Designing a minibinder for a Haloquadratum walsbyi acetyltransferase

Our target is a GNAT family acetyltransferase from Haloquadratum walsbyi. The site is a mostly helical surface, edged by loops, where small hydrophobic side chains sit among polar and charged ones.

Here is the target: MQDTITIEHPSVGAVNEITDMWVELAADQREYESYIQPEESREAVREMIAHRIASDCVYVACVETDGQEQEQTQILGFVTYEIERGAYALSETRGIIQNLYVTPSKRGAGIGTQLLCAAEDKLHNQGATVITLETLAENTRAQEFYRQHGYDAHRVQFERTLDFTEEN

And here is the starting binder, 66 residues long: MVNLDDLTEPERRDYYYAVRMTAELLAEKQGTDDVAGIEALLRQFSLEELRRLNRTAMRAAGFINA

Co-folded model of the target and the binder:
Amino acid sequence: MQDTITIEHPSVGAVNEITDMWVELAADQREYESYIQPEESREAVREMIAHRIASDCVYVACVETDGQEQEQTQILGFVTYEIERGAYALSETRGIIQNLYVTPSKRGAGIGTQLLCAAEDKLHNQGATVITLETLAENTRAQEFYRQHGYDAHRVQFERTLDFTEEN
Amino acid sequence: MVNLDDLTEPERRDYYYAVRMTAELLAEKQGTDDVAGIEALLRQFSLEELRRLNRTAMRAAGFINA
């Protein structure tokens, strides 16, 4: 029997499981010089995830036990997104994809693509004509994934470490 | 978890009301009748977090403007 992968809006009952995945994603991002402190962010992120669920701004990838109607689902990944709301009138309505995560054991099976496409379709149906996202500069694997899906660089963020130490 | 013993009676009443209102909105949106299960989960949030989440849930349901 084969497990079926579905992409769906989660119930709020999934908030803690999705938050755990976010913490794992944030921990993985430390490899690429992220400044985010994963565990210290957990409570704020839990609230953000709850808001995203309440607004239908999250998809999860789930596996369900073969043919059963019971609530035996396992979440394998998630994507968060929203329509950008800014202070300026823009010539385009922009969608933002904020987080995209697939559990390590399930990567390479197309789940990330399914989550990305679902978010893109949802944002398009909400009126977005452009979709934007960010990756860390050192995360070349993510950059290649997004290029394969038609994303190009549009804005570049620069940073400088300040080191104003005294002379010996 | 909010420690209800640290709240005054009016604050505790406000808290219970915020949990119930928000849970009812989310249950309706999700198509479930398990309001109590959602209430249990929402008790991990503070009163101010619940008030913010309630506004989001009301906005998503069309009761208030974005």
């Amino acid at each position: 029997m084969q497990d079926t992968i579905t992409i769906e809006h989660p119930s709020v009952g999934a908030v803690n499981e999705i938050t755990d995945m976010w913490v794992e994603l944030a921990a993985d991002q430390r490899e690429y010089e992220s400044y985010i402190q994963p565990e210290e962010s957990r409570e704020a992120v839990r609230e953000m995830i709850a808001h995203r669920i309440a607004s239908d701004c999250v998809y999860v990838a789930c596996v369900e036990t073969d043919g059963q109607e019971q609530e035996q689902t396992q979440i394998l990944g998630f994507v968060t997104y929203e329509i950008e709301r800014g202070a300026y009138a823009l010539s385009e309505t922009r969608g933002i994809i904020q987080n995209l995560y697939v559990t390590p054991s399930k990567r390479g099976a197309g789940i990330g693509t399914q989550l990305l496409c679902a978010a893109e379709d949802k944002l398009h149906n909400q009126g977005a004509t452009v979709i934007t996202l960010e990756t860390l500069a050192e995360n070349t694997r993510a950059q290649e994934f997004y290029r394969q899906h038609g994303y190009d660089a549009h804005r570049v963020q620069f940073e400088r470490t300040l080191d104003f130490t005294e002379e010996n | 978890m909010v420690n209800l013993d640290d709240l005054t009676e009016p604050e505790r009443r406000d808290y219970y009301y915020a949990v119930r209102m928000t849970a009812e909105l989310l249950a309706e949106k999700q198509g479930t009748d398990d309001v109590a299960g959602i209430e249990a989960l929402l008790r991990q949030f503070s009163l101010e977090e619940l008030r913010r989440l309630n506004r989001t849930a009301m906005r998503a349901a069309g009761f208030i403007n974005a």

Every structure and binding effect we discuss is inferred by computation, and none has been observed in an experiment. Each candidate makes replacements in the best design so far, which we call the template. The first template is the starting binder, which cannot be placed on the target with confidence.

We begin with Glu49Gln, in the binder's third helix. Without a reliable starting pose, we cannot say what the glutamate touches. The replacement is predicted to boost binding, and this candidate becomes the template. Gln49 rests against target Glu47 and hydrogen bonds to it. A neutral amide probably suits this acidic neighbor better than another negative charge does.

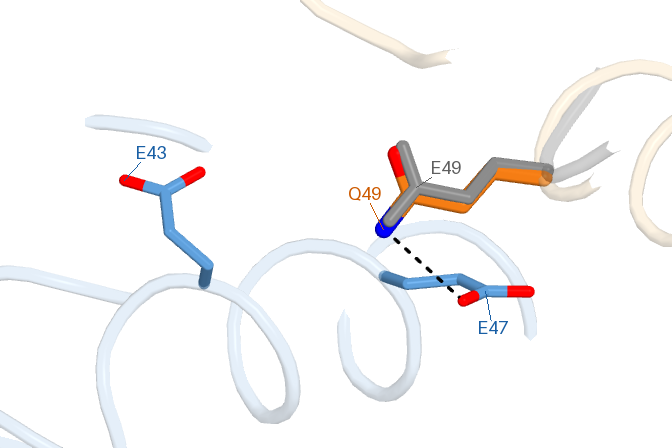
Glu49Gln, with the old side chain in gray, the new one in orange, and target Glu43 and Glu47 in blue. These views use one predicted model apiece and draw its polar contacts as dashes; the text counts only contacts that most of the models share.

Next comes Leu41Glu + Arg59Val + Phe63Glu. Leu41, in the binder's second helix, lies against target Val12, Gly13 and Val15, while the other two have no lasting contact. Computed binding goes up, and we keep all three. Glu41 touches only Gly13, Val59 and Glu63 stay off the target, and binder Gln44 loses a hydrogen bond to target Asn16. These thinner contacts do not explain the gain.

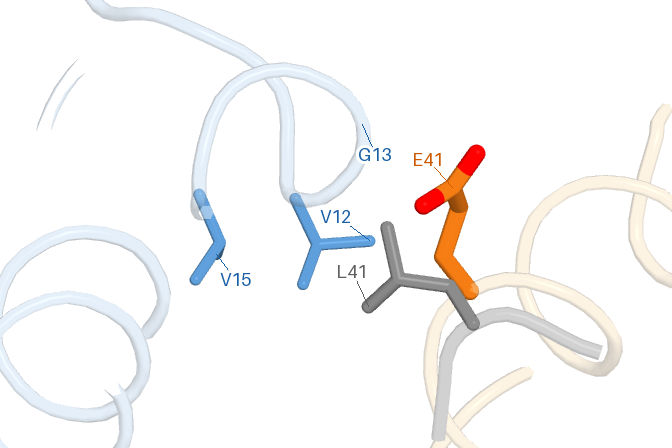
Leu41Glu beside target Val12, Gly13 and Val15.

Now consider Tyr16Asn + Leu50Met + Asn65Arg, in the binder's first helix, third helix and tail. None of the old residues steadily touches the target. The combination is predicted to be advantageous and is carried forward. The new residues make no steady contact either. Elsewhere, binder Ala60 meets target Ser55, and binder Phe45 leaves target Glu47. The binder may settle a little differently, but we cannot credit any one replacement.

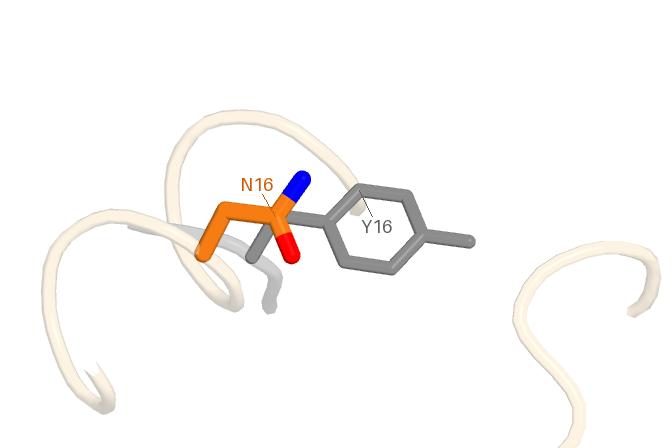
Binder Tyr16Asn, with no target residue near enough to draw.

Gln44Tyr + Phe45Trp changes the end of the second helix and the loop after it. Gln44 hydrogen bonds to target Asn16 and Arg46 in this template, and Phe45 nestles against target Val15, Arg46 and Ala50. Predicted binding is far weaker, so the template stands. The candidate has no dependable pose. The larger rings may not fit, and losing the glutamine's amide may add to the cost.

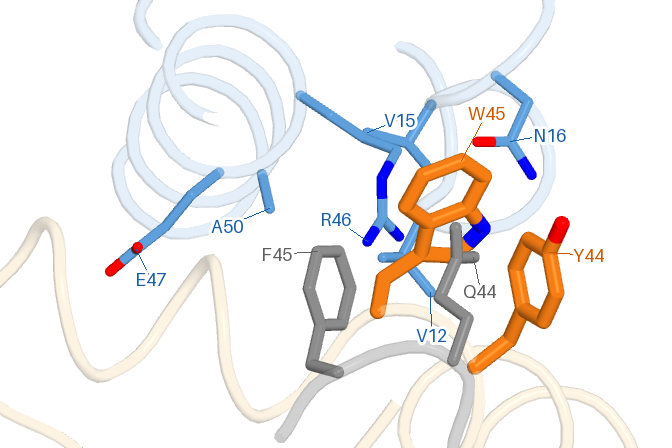
Gln44Tyr + Phe45Trp laid onto the template's pose, with target Val12, Val15, Asn16, Arg46, Glu47 and Ala50.

Phe45Arg + Leu53Val replaces that same phenylalanine, along with a third-helix leucine that leans on target Ala50 and His51. The pair is predicted to be very damaging, and we set it aside. Again the binder cannot be reliably placed. Arginine would bring a positive charge toward target Arg46, and valine has less reach than leucine, so either could undo the packing around Ala50.

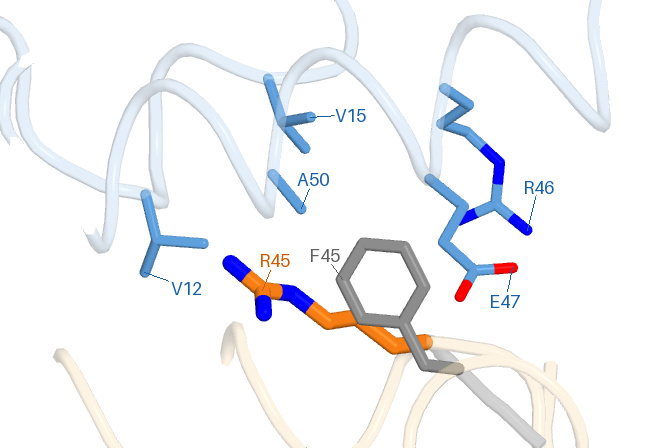
Phe45Arg laid onto the template's pose, near target Val12, Val15, Arg46, Glu47 and Ala50.

Take Lys29Arg + Phe45Tyr + Thr56Phe. Lys29, in the first helix, forms a salt bridge with target Asp56 and a hydrogen bond to the backbone of target Ala54. Phe45 sits as before, and Thr56, in the third helix, hydrogen bonds to target His51. Computed binding goes down sharply, and no trustworthy pose emerges. Each replacement enlarges an interface residue, and Phe56 also gives up a hydroxyl. Crowding is plausible, though we cannot separate the three effects.

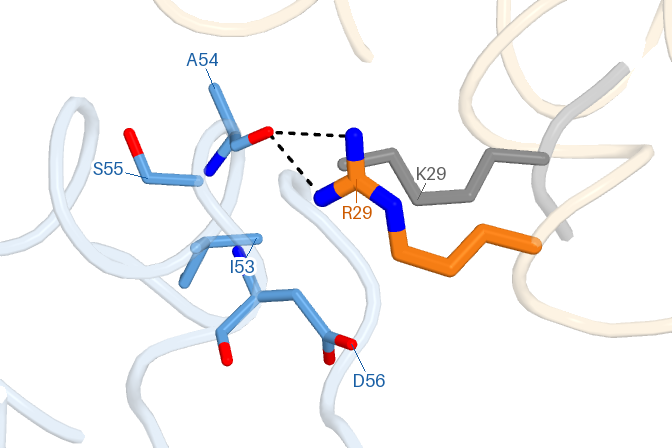
Lys29Arg with target Ile53, Ala54, Ser55 and Asp56.

Met21Gln + Glu28Asp + Asn54Leu alters the first and third helices at positions with no regular target partner. Predicted binding is stronger, and this becomes the template. The new side chains also stay clear of the target, so contacts offer no explanation. An effect on the binder's own fold is possible, since leucine, for example, generally suits a helix better than asparagine.

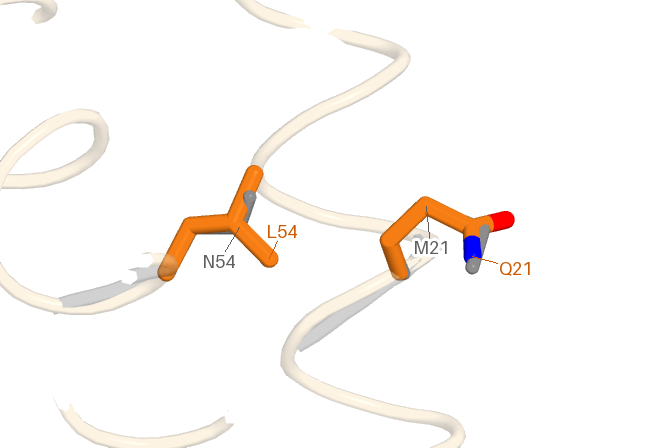
Met21Gln and Asn54Leu, with no target residue close enough to show.

What about Gln49Glu alone? The glutamine currently lies against target Glu47. This replacement is predicted to diminish binding, and we keep Gln49. The glutamate puts a negative charge near target Glu43 and Glu47. Elsewhere, binder Glu41 gains contact with target Val12 and a hydrogen bond to the Gly13 backbone, while binder Gln30 leaves target Ser11. Glutamine and glutamate have nearly the same shape, so repulsion is the likely cause, in agreement with our first candidate.

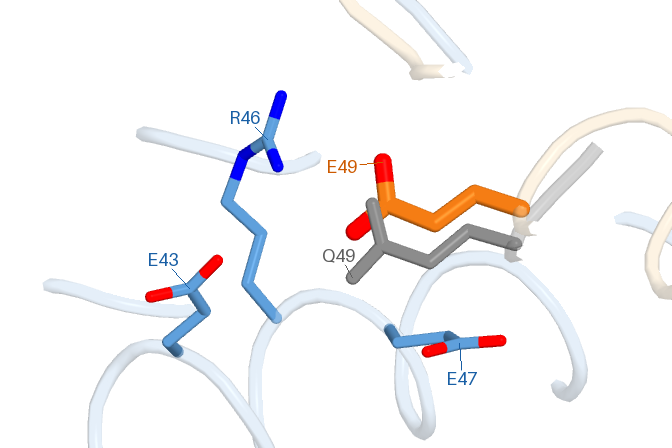
Gln49Glu among target Glu43, Arg46 and Glu47.

In Lys29Ser + Gln44Val + Arg52Lys, all three old residues have polar partners on the target. Lys29 engages Asp56 and the Ala54 backbone, Gln44 bonds to Asn16 and Arg46, and Arg52, in the third helix, pairs with Glu47. The set is predicted to diminish binding greatly. Lys52 preserves its salt bridge, but Ser29 makes no steady contact and Val44 only grazes Arg46. Binder Gln30 and Gln49 lose their contacts too, although Glu41 gains some. The short side chains at 29 and 44 are the likeliest culprits.

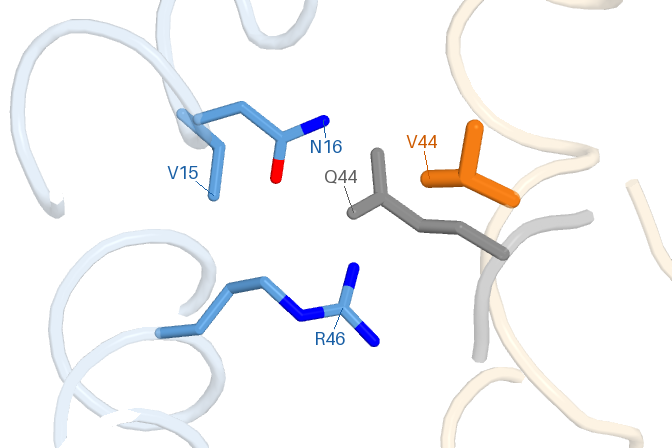
Gln44Val facing target Val15, Asn16 and Arg46.

We turn to Gln49Glu + Ala66Ile. Gln49 touches target Glu47, and Ala66, at the binder's very end, just brushes target Arg85. Here computed binding goes a long way down. Glu49 again sits near target Glu43 and Glu47, with the same shifts at binder positions 30 and 41, and Ile66 holds no contact. The fall exceeds that for Gln49Glu alone, which suggests an added cost from Ala66Ile, though so faint a lost contact hardly explains it.

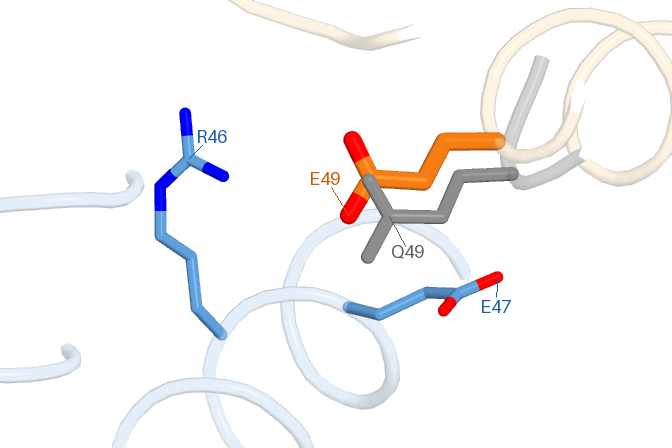
Gln49Glu next to target Arg46 and Glu47.

Our next candidate is Gln30Glu + Glu41Leu. Gln30, in the first helix, touches target Ser11, and Glu41 touches target Gly13. Together they are predicted to boost binding, and both enter the template. Glu30 hydrogen bonds to Ser11 and to the backbone of target Val12, while Leu41 again covers Val12, Gly13 and Val15. Binder Lys29 now bonds to the backbone of target Ile53 and rests on Ala54, and binder Phe45 regains target Glu47. A carboxylate is a good hydrogen bond acceptor and leucine suits a valine-lined patch, so either or both may contribute.

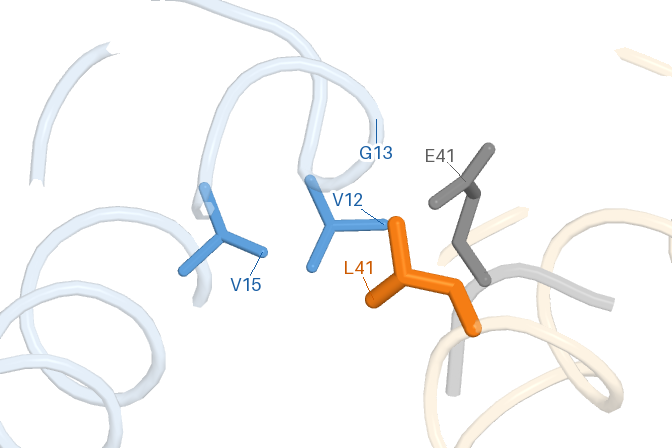
Glu41Leu against target Val12, Gly13 and Val15.

Gln49Lys puts a positive charge where the template's glutamine touches and hydrogen bonds to target Glu47. Predicted binding is weaker, so glutamine stays. The lysine still lies against Glu47, but the hydrogen bond is gone and no salt bridge takes its place. It seems that a well-placed amide is worth more here than an opposite charge that is merely nearby.

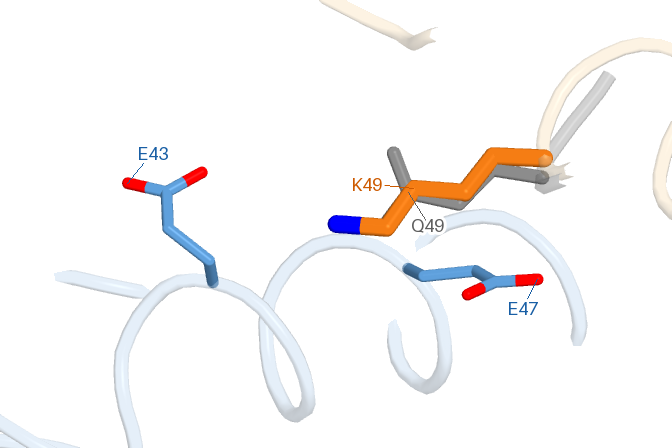
Gln49Lys near target Glu43 and Glu47.

Leu53Met exchanges one hydrophobic side chain for another where the binder meets target Ala50 and His51. The exchange is predicted to be damaging, and we retain leucine. Methionine touches the same partners, so the contacts do not tell us why. Perhaps the branched leucine fits more snugly, or the more flexible methionine costs more to hold still.

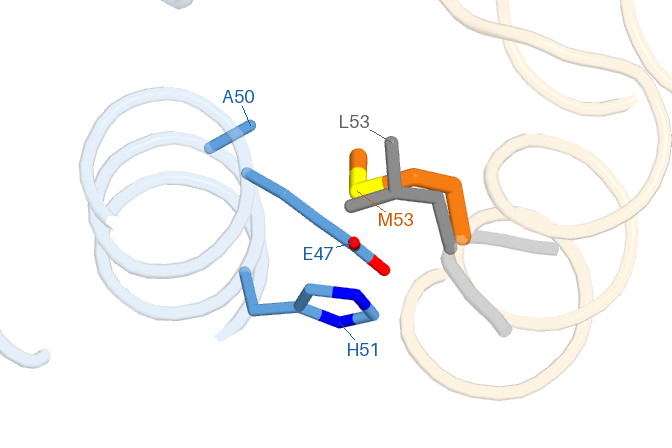
Leu53Met with target Glu47, Ala50 and His51.

Now we have Leu26Lys + Lys29Ile + Gln49Met. Leu26, in the first helix, touches target Val12 and Ala54. Lys29 holds target Ile53, Ala54 and Asp56, and Gln49 bonds to target Glu47. Predicted binding is much weaker, and the binder's position becomes uncertain. We can reasonably suspect mismatched chemistry, since a charge enters a hydrophobic contact while two polar contacts are handed to hydrophobic side chains.

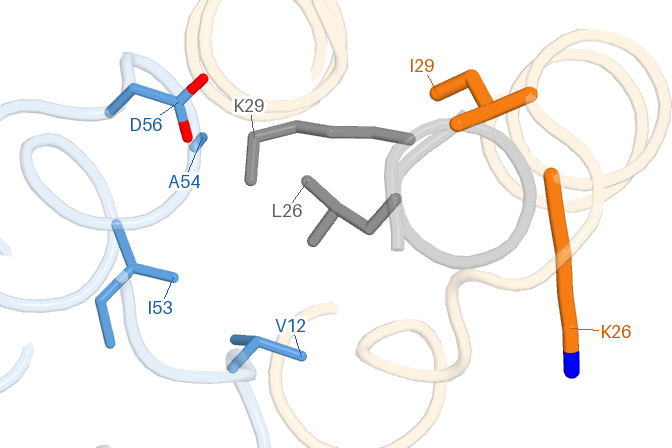
Leu26Lys and Lys29Ile laid onto the template's pose, with target Val12, Ile53, Ala54 and Asp56.

Gly37Ala + Leu41Val + Gln44Arg lies entirely in the second helix. Gly37 has no steady partner, Leu41 covers target Val12, Gly13 and Val15, and Gln44 bonds to target Asn16 and Arg46. Computed binding goes down, and the template is unchanged. Ala37 stays off the target, Val41 only skims its patch, and Arg44 loses the hydrogen bonds while bringing its positive charge close to Arg46. Repulsion there is a plausible cause, perhaps together with looser packing.

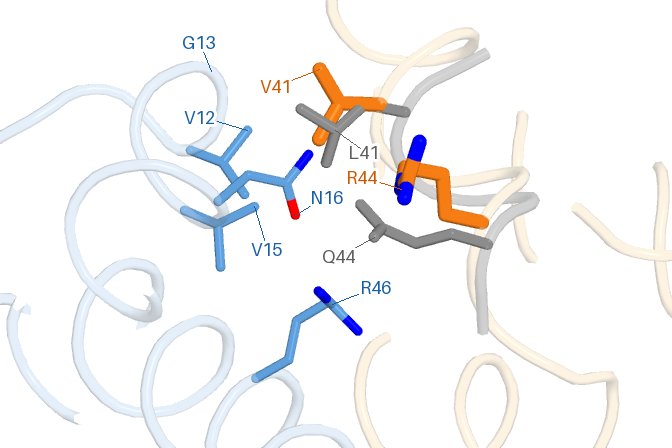
Leu41Val and Gln44Arg alongside target Val12, Gly13, Val15, Asn16 and Arg46.

Consider Asn16Arg + Leu41Val + Ala57Val. Of these binder residues, only Leu41 has steady contacts, on the patch around target Val12. The combination is predicted to be tolerated, with binding about the same, and we keep the existing template. Arg16 has no steady partner, Val41 again skims the patch, and Val57 lightly touches target Ala54. Unless its companions compensate, valine at 41 costs little, which points toward Gln44Arg as the previous candidate's main problem.

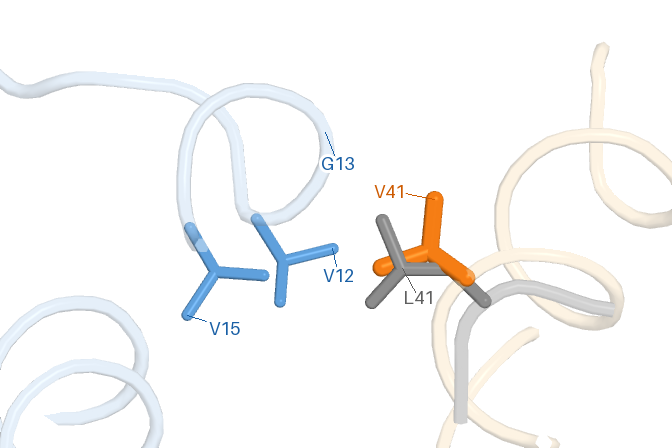
Leu41Val over target Val12, Gly13 and Val15.

Lys29Phe changes only the lysine that bonds to the backbone of target Ile53, rests on Ala54 and forms a salt bridge with Asp56. It is predicted to be severely damaging, and lysine stays. The phenyl ring lies against Asp56 but can offer neither a charge nor a hydrogen bond. This time the loss belongs to a single position, and the missing polar interactions are its likely source.

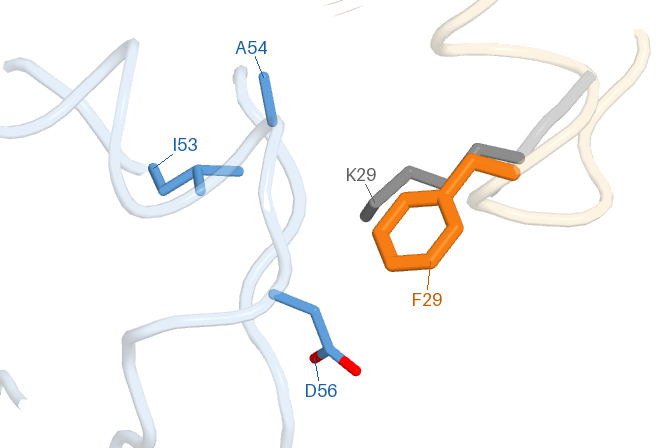
Lys29Phe beside target Ile53, Ala54 and Asp56.

In Glu30Lys + Leu41Ser + Arg52Glu, the outgoing Glu30 bonds to target Ser11 and the Val12 backbone, Leu41 covers the neighboring patch, and Arg52 pairs with target Glu47. Computed binding goes down steeply. Lys30 bonds instead to the backbone of target His9, Ser41 keeps only Val12, and Glu52 loses the salt bridge and merely grazes target His51. Binder Lys29 slips from target Ile53 and Ala54 toward Asp56, and binder Leu42 takes over from Ile38 against Val12. The charge reversals and the smaller side chain may all play a part in this rearrangement.

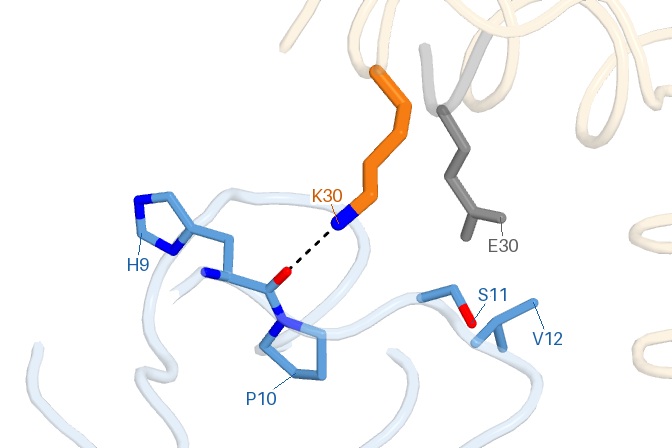
Glu30Lys with target His9, Pro10, Ser11 and Val12.

The best design overall is therefore the template we reached with Gln30Glu + Glu41Leu: MVNLDDLTEPERRDYNYAVRQTAELLADKEGTDDVAGIEALLRQFSLEQMRRLLRTAMVAAGEIRA

Relative to the start, it carries Tyr16Asn + Met21Gln + Glu28Asp + Gln30Glu + Glu49Gln + Leu50Met + Asn54Leu + Arg59Val + Phe63Glu + Asn65Arg, with position 41 back at leucine. Its predicted binding is far stronger than the starting binder's, and its interface is modelled with confidence.

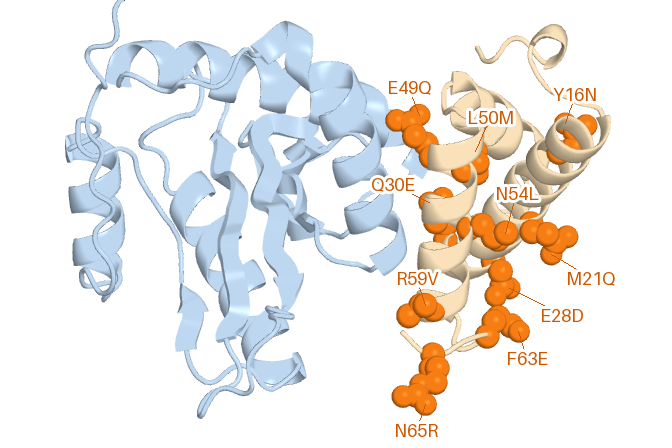
The whole final complex, with the target in pale blue, the binder in pale orange, and side chains that differ from the start as orange spheres.

So what does this target want? The predictions favor hydrophobic packing ringed by specific polar contacts. Binder Leu26, Ile38 and Leu41 gather around target Val12, with some latitude at position 41, while binder Phe45 and Leu53 cover the surface around target Ala50. Leucine is preferred to methionine at 53. Every candidate that replaces Phe45 loses its pose, although each carries other replacements too.

Among the polar positions, the clearest predicted preferences are for lysine at 29, reaching target Asp56 and the nearby backbone, and neutral glutamine at 49, facing target Glu47. With support only from combined replacements, the predictions also favor binder Glu30 at target Ser11, Gln44 at target Asn16 and Arg46, a positive residue at 52 for target Glu47, and Thr56 at target His51. They argue against a charge of either sign at 49, a positive charge next to target Arg46, and short or hydrophobic side chains in place of these polar contacts.